Tuning a nanobody against a Pseudomonas Hpt domain

The starting design is a nanobody that sits against a mostly helical face of an Hpt domain-containing protein from Pseudomonas, using its three CDR loops and part of its framework.

The target sequence: MLVSLMNEAREDGALLEQALASADAPLVMERLHRLVGSLAFVGGADLERHGEQLIAQVQVYGLVASTPQLHAFQRNLQVYITYLSRL

The starting nanobody: EVQLVESGGGTVQPGGSLRLSCEVSGTTFNIFATGWDRQAPGKQRELVATISTSGIRLYADSVKGRFAISRDKDKNTVYLEMNNLKPEDTAVYYCDVDGEDPSGNVGERSWGQGTQVTVSS

The two are predicted to dock like this:
Amino acid sequence: MLVSLMNEAREDGALLEQALASADAPLVMERLHRLVGSLAFVGGADLERHGEQLIAQVQVYGLVASTPQLHAFQRNLQVYITYLSRL
Amino acid sequence: EVQLVESGGGTVQPGGSLRLSCEVSGTTFNIFATGWDRQAPGKQRELVATISTSGIRLYADSVKGRFAISRDKDKNTVYLEMNNLKPEDTAVYYCDVDGEDPSGNVGERSWGQGTQVTVSS
């Protein structure tokens, strides 16, 4: 169960990275919504809230202006995945 | 290279408190997380706590409510406040960091040589 959820989170994170590299704003938003939904499921409440705020920011200011916040979210996701793997 | 120097370890009685410090110096990665592991004799190293640079704090279940991790961004220093210490907290405590290169690639975790904490009854 936990290993499967961690693998899903890693895959979703990688897909978000690919979407960001292609500067595909609709795809980035799709990946963010999917990640936030998954985080609600696995109990990462702080990271879920961060993701929701990020979605709102991208909607208002666009992808380019939100790049630093998107990067911070990606790193926090990595911190959380690493934490789960070390429990 | 990054250097990690742990300090603040020592011997205390059960119920006592200690504060560990970890100074991070040397060639700078973009550090995005710092934390503490511990290893007791004959046991595997285990996570104690981690803090992201954006302030997300995560703890192992065994230390929740007793330990607090914090970061002083001005000094590149991470602290672990340990309260209500128990004999099972006896271990070498290691500081660690996670960082990324300028291209955004995550490097291998760096960690220090450790500081001994002994809780003796």

Residues are numbered sequentially along each chain, not by an antibody scheme. In the nanobody's CDR2, S52 and S54 hydrogen bond to target N76, and L58 rests against target Y80 and Y83. F32 in CDR1 covers target R75, Q78 and V79, while framework D37 and CDR3 D96 form salt bridges with target R86.

All structures and outcomes here come from computation, with nothing measured in the lab. Each candidate is built from, and compared with, the best design so far, called the parent sequence.

What does F32L do in CDR1? The candidate ranks higher. Leucine gives up the ring's packing and only brushes target V79, and binder E100 loses its bonds to target H71 and R75. In exchange, binder R57 gains a salt bridge and a backbone hydrogen bond to target D46, and binder S52 meets V79. The smaller side chain may let CDR2 settle closer. F32L joins the parent sequence.

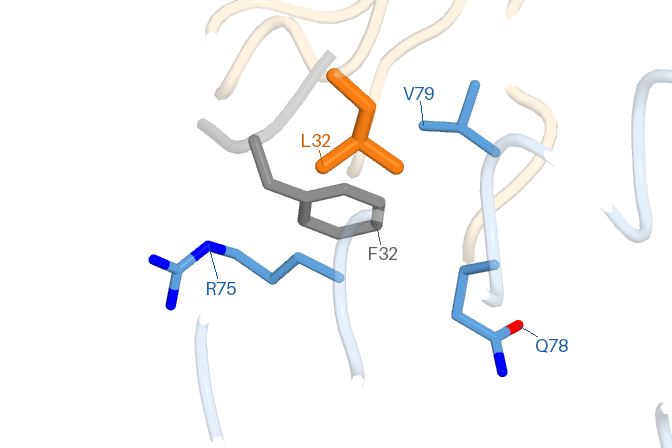
F32L beside target R75, Q78 and V79, with the old side chain gray, the new one orange and target residues blue. In every panel, a dashed line is a polar contact in that particular model; the text goes by what most predictions agree on, which may be fewer bonds.

How do G55A, R57L, L58Y and V106P fare together? They rank far lower, and the nanobody can no longer be placed reliably. Leucine cannot reproduce the salt bridge from R57 to target D46, though any of the four replacements could contribute.

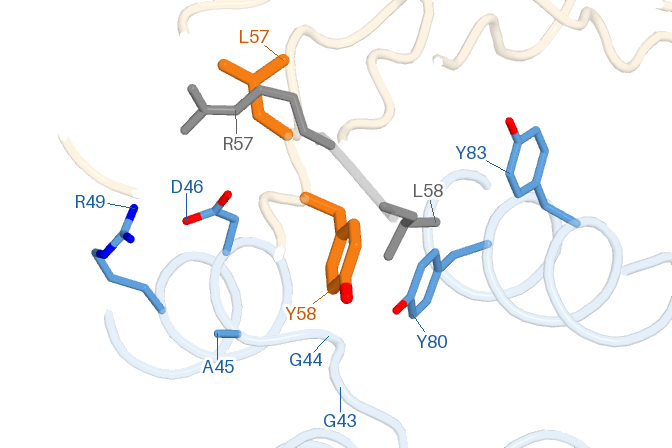
L58Y and R57L near target D46, Y80 and Y83.

What about R57I with L58F? This pair also ranks far lower, with no trustworthy binding position. It removes the positive charge facing target D46 and adds bulk where leucine fits against target V79, Y80 and Y83.

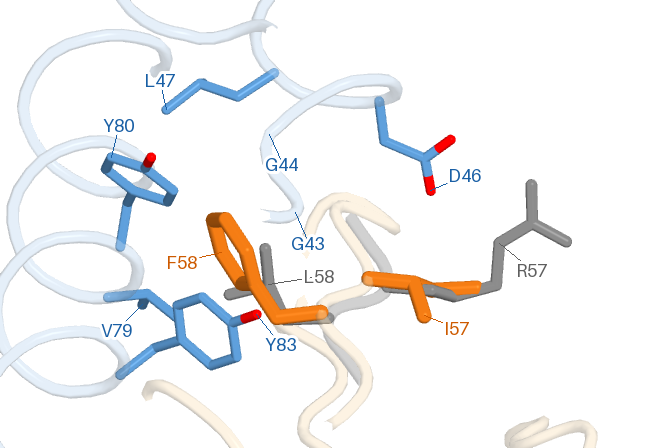
L58F and R57I, laid onto the parent's pose, near target D46, V79, Y80 and Y83.

Can CDR2 take S52F, I56L, R57P and L58Y at once? The candidate ranks far lower, and its placement is uncertain. Phenylalanine lacks the hydroxyl that serine offers target N76, while proline has neither a charge nor a backbone NH to offer target D46. Either loss could matter.

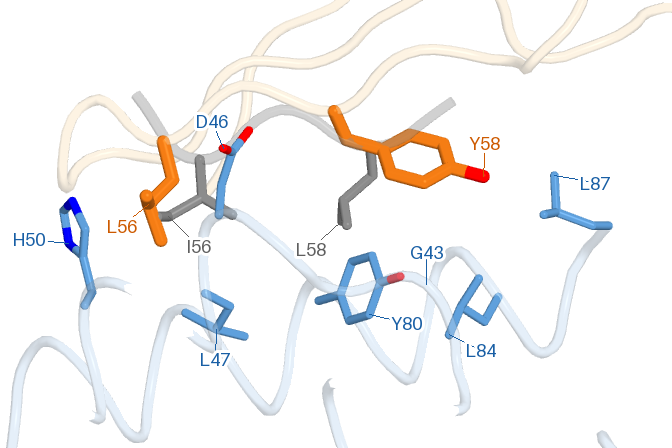
L58Y and I56L near target D46, L47, H50 and Y80.

What does L58F do alone? It ranks lower, though the nanobody stays docked. The ring keeps leucine's contacts with target V79, Y80 and Y83 and also reaches target G44 and L47, so touching more does not guarantee a better fit. The milder drop suggests that R57I drives much of the earlier pair's collapse.

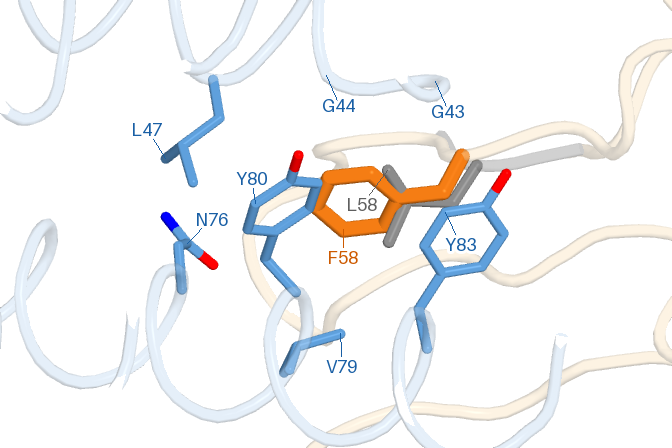
L58F among target G44, L47, V79, Y80 and Y83.

And L32I, S52N, I56L and L58Y together? They rank far lower, leaving no dependable model of the complex. Each replacement looks modest, but together they reshape side chains facing target D46, N76, V79 and Y80. Which one matters most is unclear.

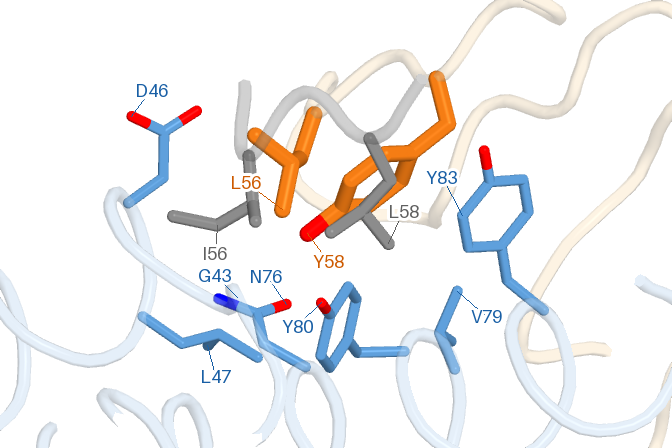
L58Y and I56L beside target D46, L47, N76, Y80 and Y83.

What happens with S54P? This single replacement ranks far lower, and the docking becomes unreliable. Serine hydrogen bonds to target N76 in the parent. Proline removes the hydroxyl and also restricts the backbone, which may distort the CDR2 turn.

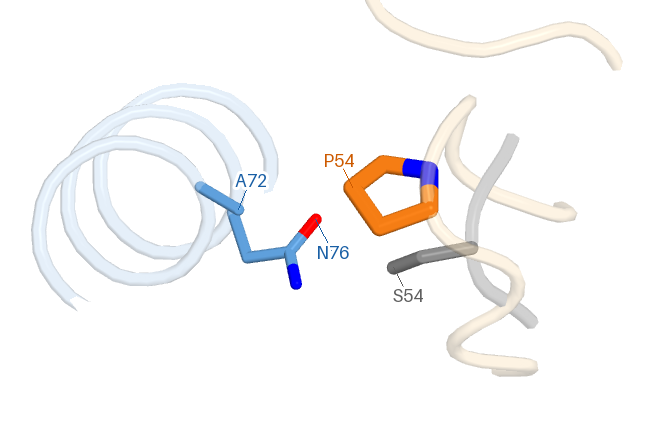
S54P near target A72 and N76.

How does CDR3 respond to R109V? The candidate ranks far lower and has no convincing fit. Binder R109 lies against target R86, so removing a like charge might be expected to help. The contacts do not explain this result.

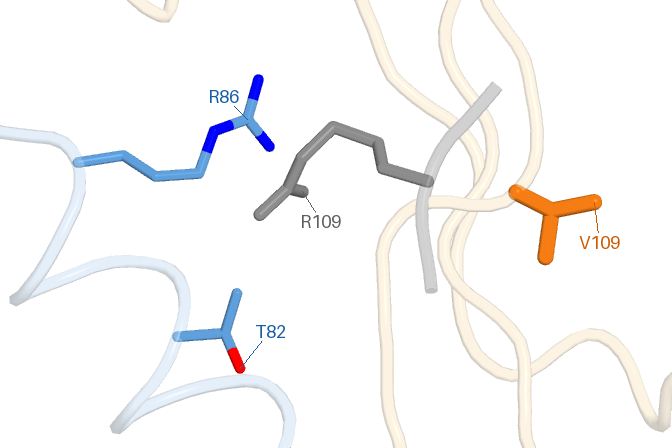
R109V, laid onto the parent's pose, near target T82 and R86.

What do D98E and E108V do in the same loop? They rank higher. Where aspartate only grazes target T82, the longer glutamate hydrogen bonds to it and packs against both T82 and V79. Binder position 108, previously without a steady partner, now puts valine against target R86, and binder R109 no longer crowds that arginine. Better reach and less repulsion are both plausible causes, and neither replacement is tested alone. Both enter the parent sequence.

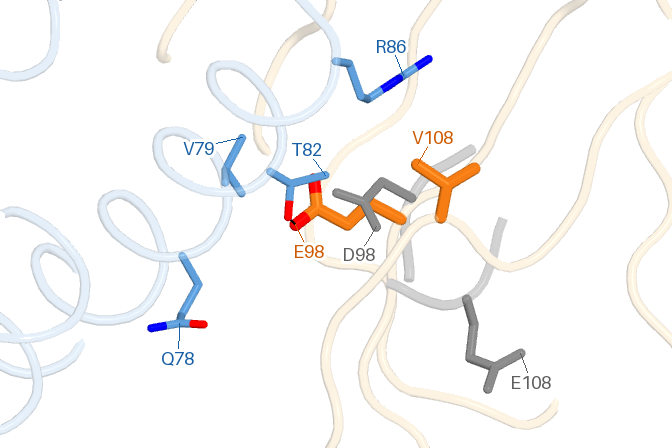
D98E and E108V with target Q78, V79, T82 and R86.

Where does R57I with Y59W land? It ranks far lower, without a credible docked arrangement. Isoleucine cannot pair with target D46 as arginine does. Binder Y59 makes a backbone hydrogen bond with target Y83, which tryptophan could in principle keep, so suspicion falls on position 57.

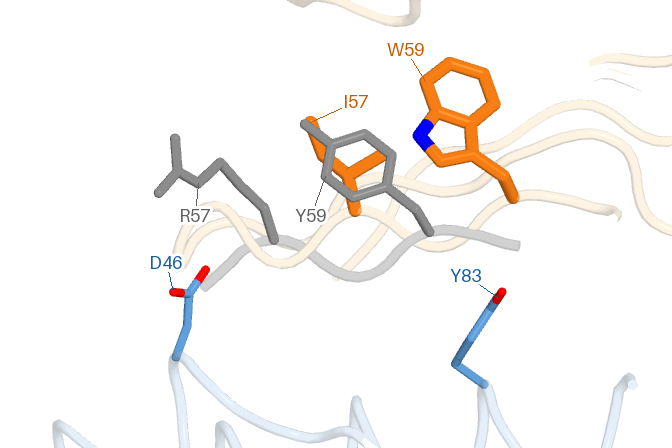
R57I and Y59W beside target D46 and Y83.

Does G55D make a difference? It ranks about the same, and the parent sequence stays. Glycine and aspartate both merely skim target D46, so the added negative charge probably sits too far out to matter.

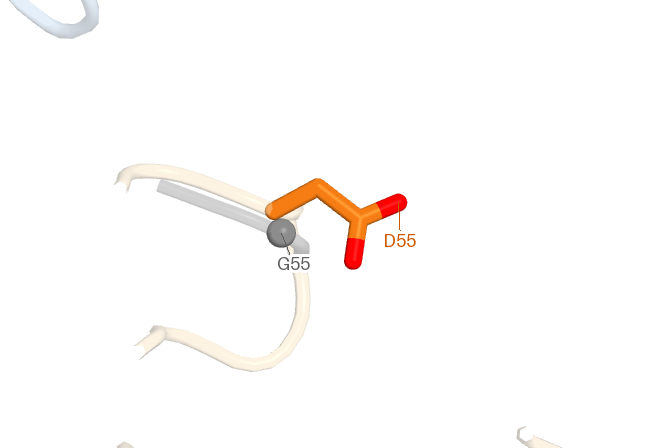
G55D, with no target residue close enough to be drawn.

What comes of L32W, S54M, G55R and R57L? The set ranks far lower, and no clear binding position emerges. It puts a large ring where leucine meets target R75, and removes both the serine that bonds to target N76 and the arginine paired with target D46. These effects cannot be separated.

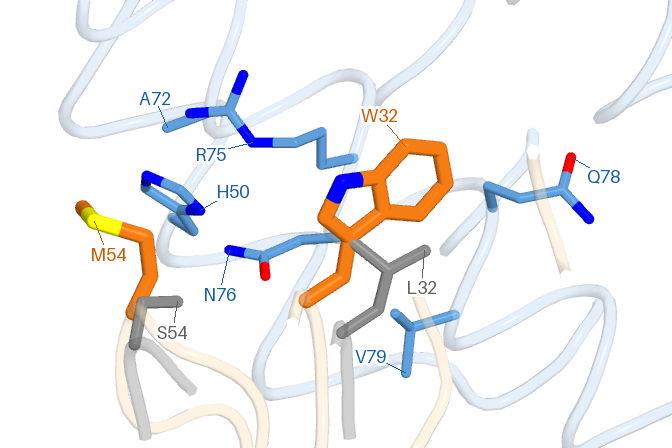
L32W and S54M near target A72, R75, N76 and V79.

How about R57I with N105V? Again the candidate ranks far lower and cannot be docked with confidence. Binder N105 has no stable contact with the target, so losing the arginine opposite target D46 is the likelier cause.

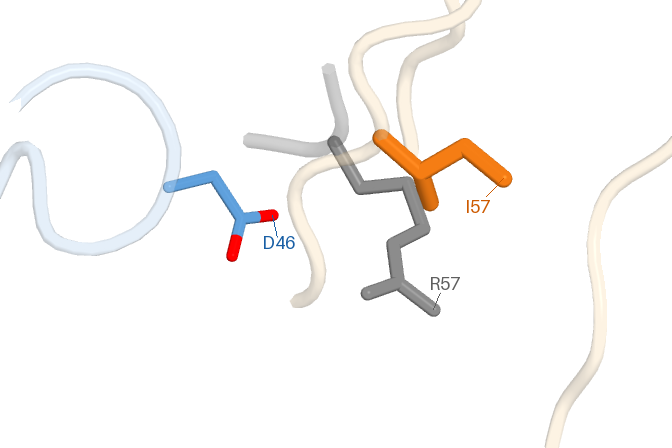
R57I beside target D46.

What is the effect of I56V, L58I, Y59L and D96S? Together they rank lower. Binder positions 56 and 58 keep their packing partners, but position 59 loses its backbone hydrogen bond with target Y83, and serine gives up the salt bridge from D96 to target R86. Binder S52 also slips off target V79. The lost polar bonds are a reasonable explanation.

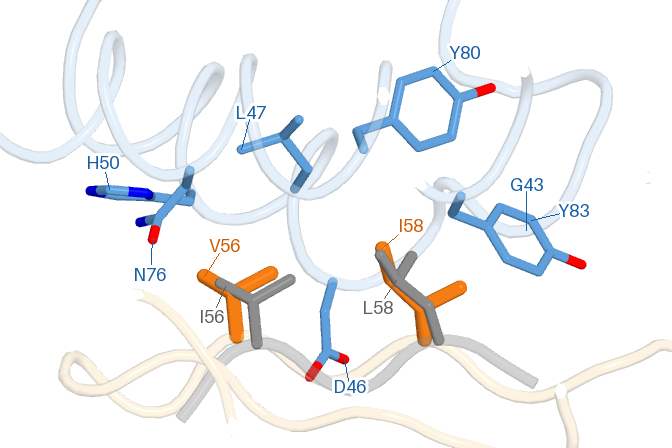
I56V and L58I among target D46, L47, N76, Y80 and Y83.

What if Y59W and N105V come as a pair? The ranking is essentially unchanged, and so the parent sequence stands. Tryptophan keeps the backbone bond with target Y83, position 105 still has no steady partner, and binder V106 gains contact with target Q78. That tolerance further implicates R57I in the candidates that paired it with each of these replacements.

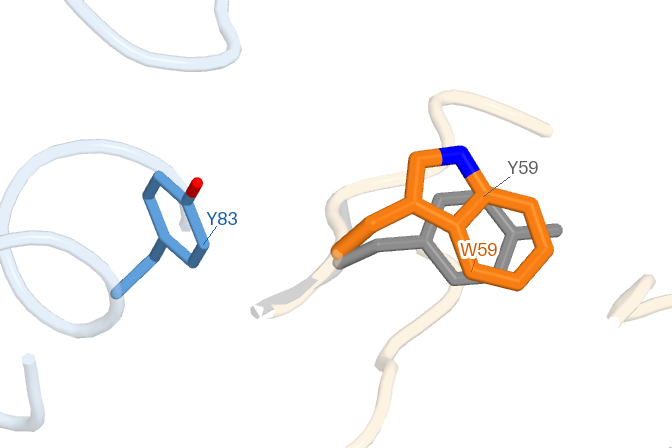
Y59W beside target Y83.

How do G55D, L58F, Y59W and N105V behave in combination? They rank higher, and all four pass into the parent sequence. F58 adds target L47 to the patch of V79, Y80 and Y83 that leucine covers, while the other three positions keep their roles. Binder S54 loses its hydrogen bond to target N76, and binder S52 its contact with V79. L58F alone ranks lower in an earlier parent despite similar packing, so the gain seems to depend on context and cannot be credited to one replacement.

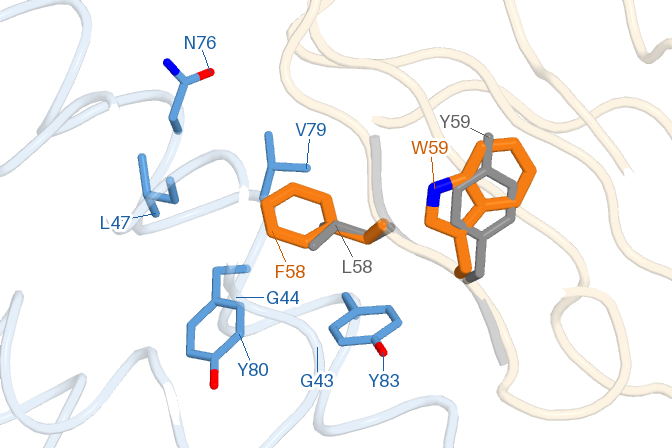
L58F and Y59W with target L47, V79, Y80 and Y83.

What follows from I56R, R57H, E98D and V106A? This candidate ranks far lower, with no reliable placement. A charged side chain replaces the isoleucine lying against target D46, L47, H50 and N76, and binder R57 is lost. The side chains reaching target T82 and Q78 also shorten, so several causes are possible.

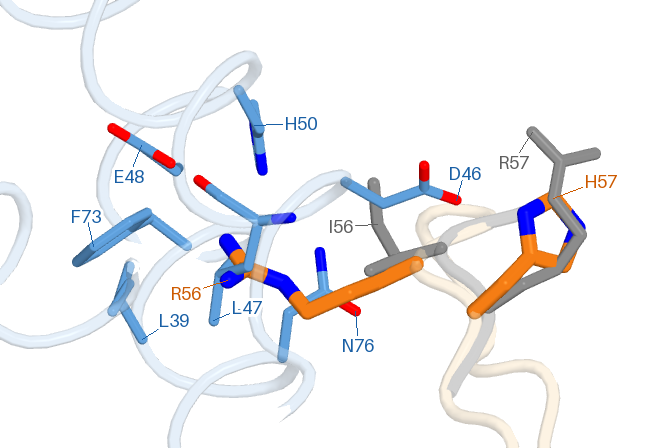
I56R and R57H, laid onto the parent's pose, near target D46, L47, H50 and N76.

The best design overall carries F32L, G55D, L58F, Y59W, D98E, N105V and E108V. It ranks far higher than the start, and its interface is predicted with confidence.

Its sequence: EVQLVESGGGTVQPGGSLRLSCEVSGTTFNILATGWDRQAPGKQRELVATISTSDIRFWADSVKGRFAISRDKDKNTVYLEMNNLKPEDTAVYYCDVEGEDPSGVVGVRSWGQGTQVTVSS

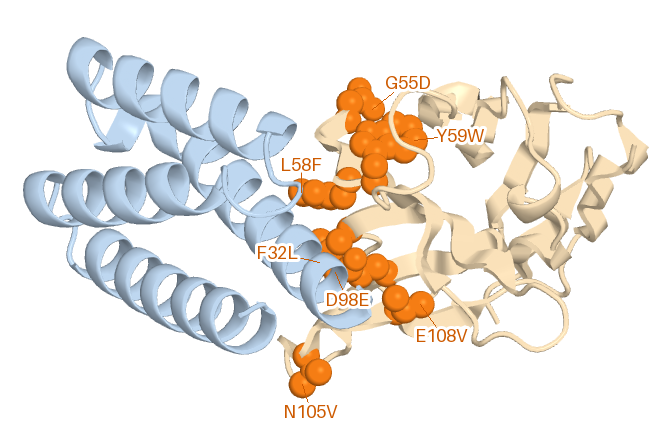
The whole final complex, with the target pale blue, the binder pale orange and side chains that differ from the start as orange spheres.

For this target, the predictions favor a hydrophobic CDR2 core with polar bonds around it. Binder I56 covers target L47 and its neighbors, and position 58 sits on target V79, Y80 and Y83, as leucine or, in a suitable context, phenylalanine. Binder S52 bonds to target N76, and either tyrosine or tryptophan at 59 preserves the backbone bond with Y83. Arginine is favored at 57, opposite target D46. Every candidate replacing it ranks far lower, although none changes it alone, and the final design shows only its backbone bond, so the salt bridge may not be the whole reason.

Elsewhere, the predictions favor surrounding target R86 with the binder's acidic D37 and D96 and nonpolar L47 and V108. They also favor leucine over phenylalanine at 32 and, alongside V108, a glutamate at 98 that reaches target T82. They argue against proline at 54, probably for reasons of loop shape since the hydrogen bond there proves dispensable, and against valine at 109 in the setting tested. Tyrosine at 58 deserves caution too, as it appears only in combinations that rank far lower.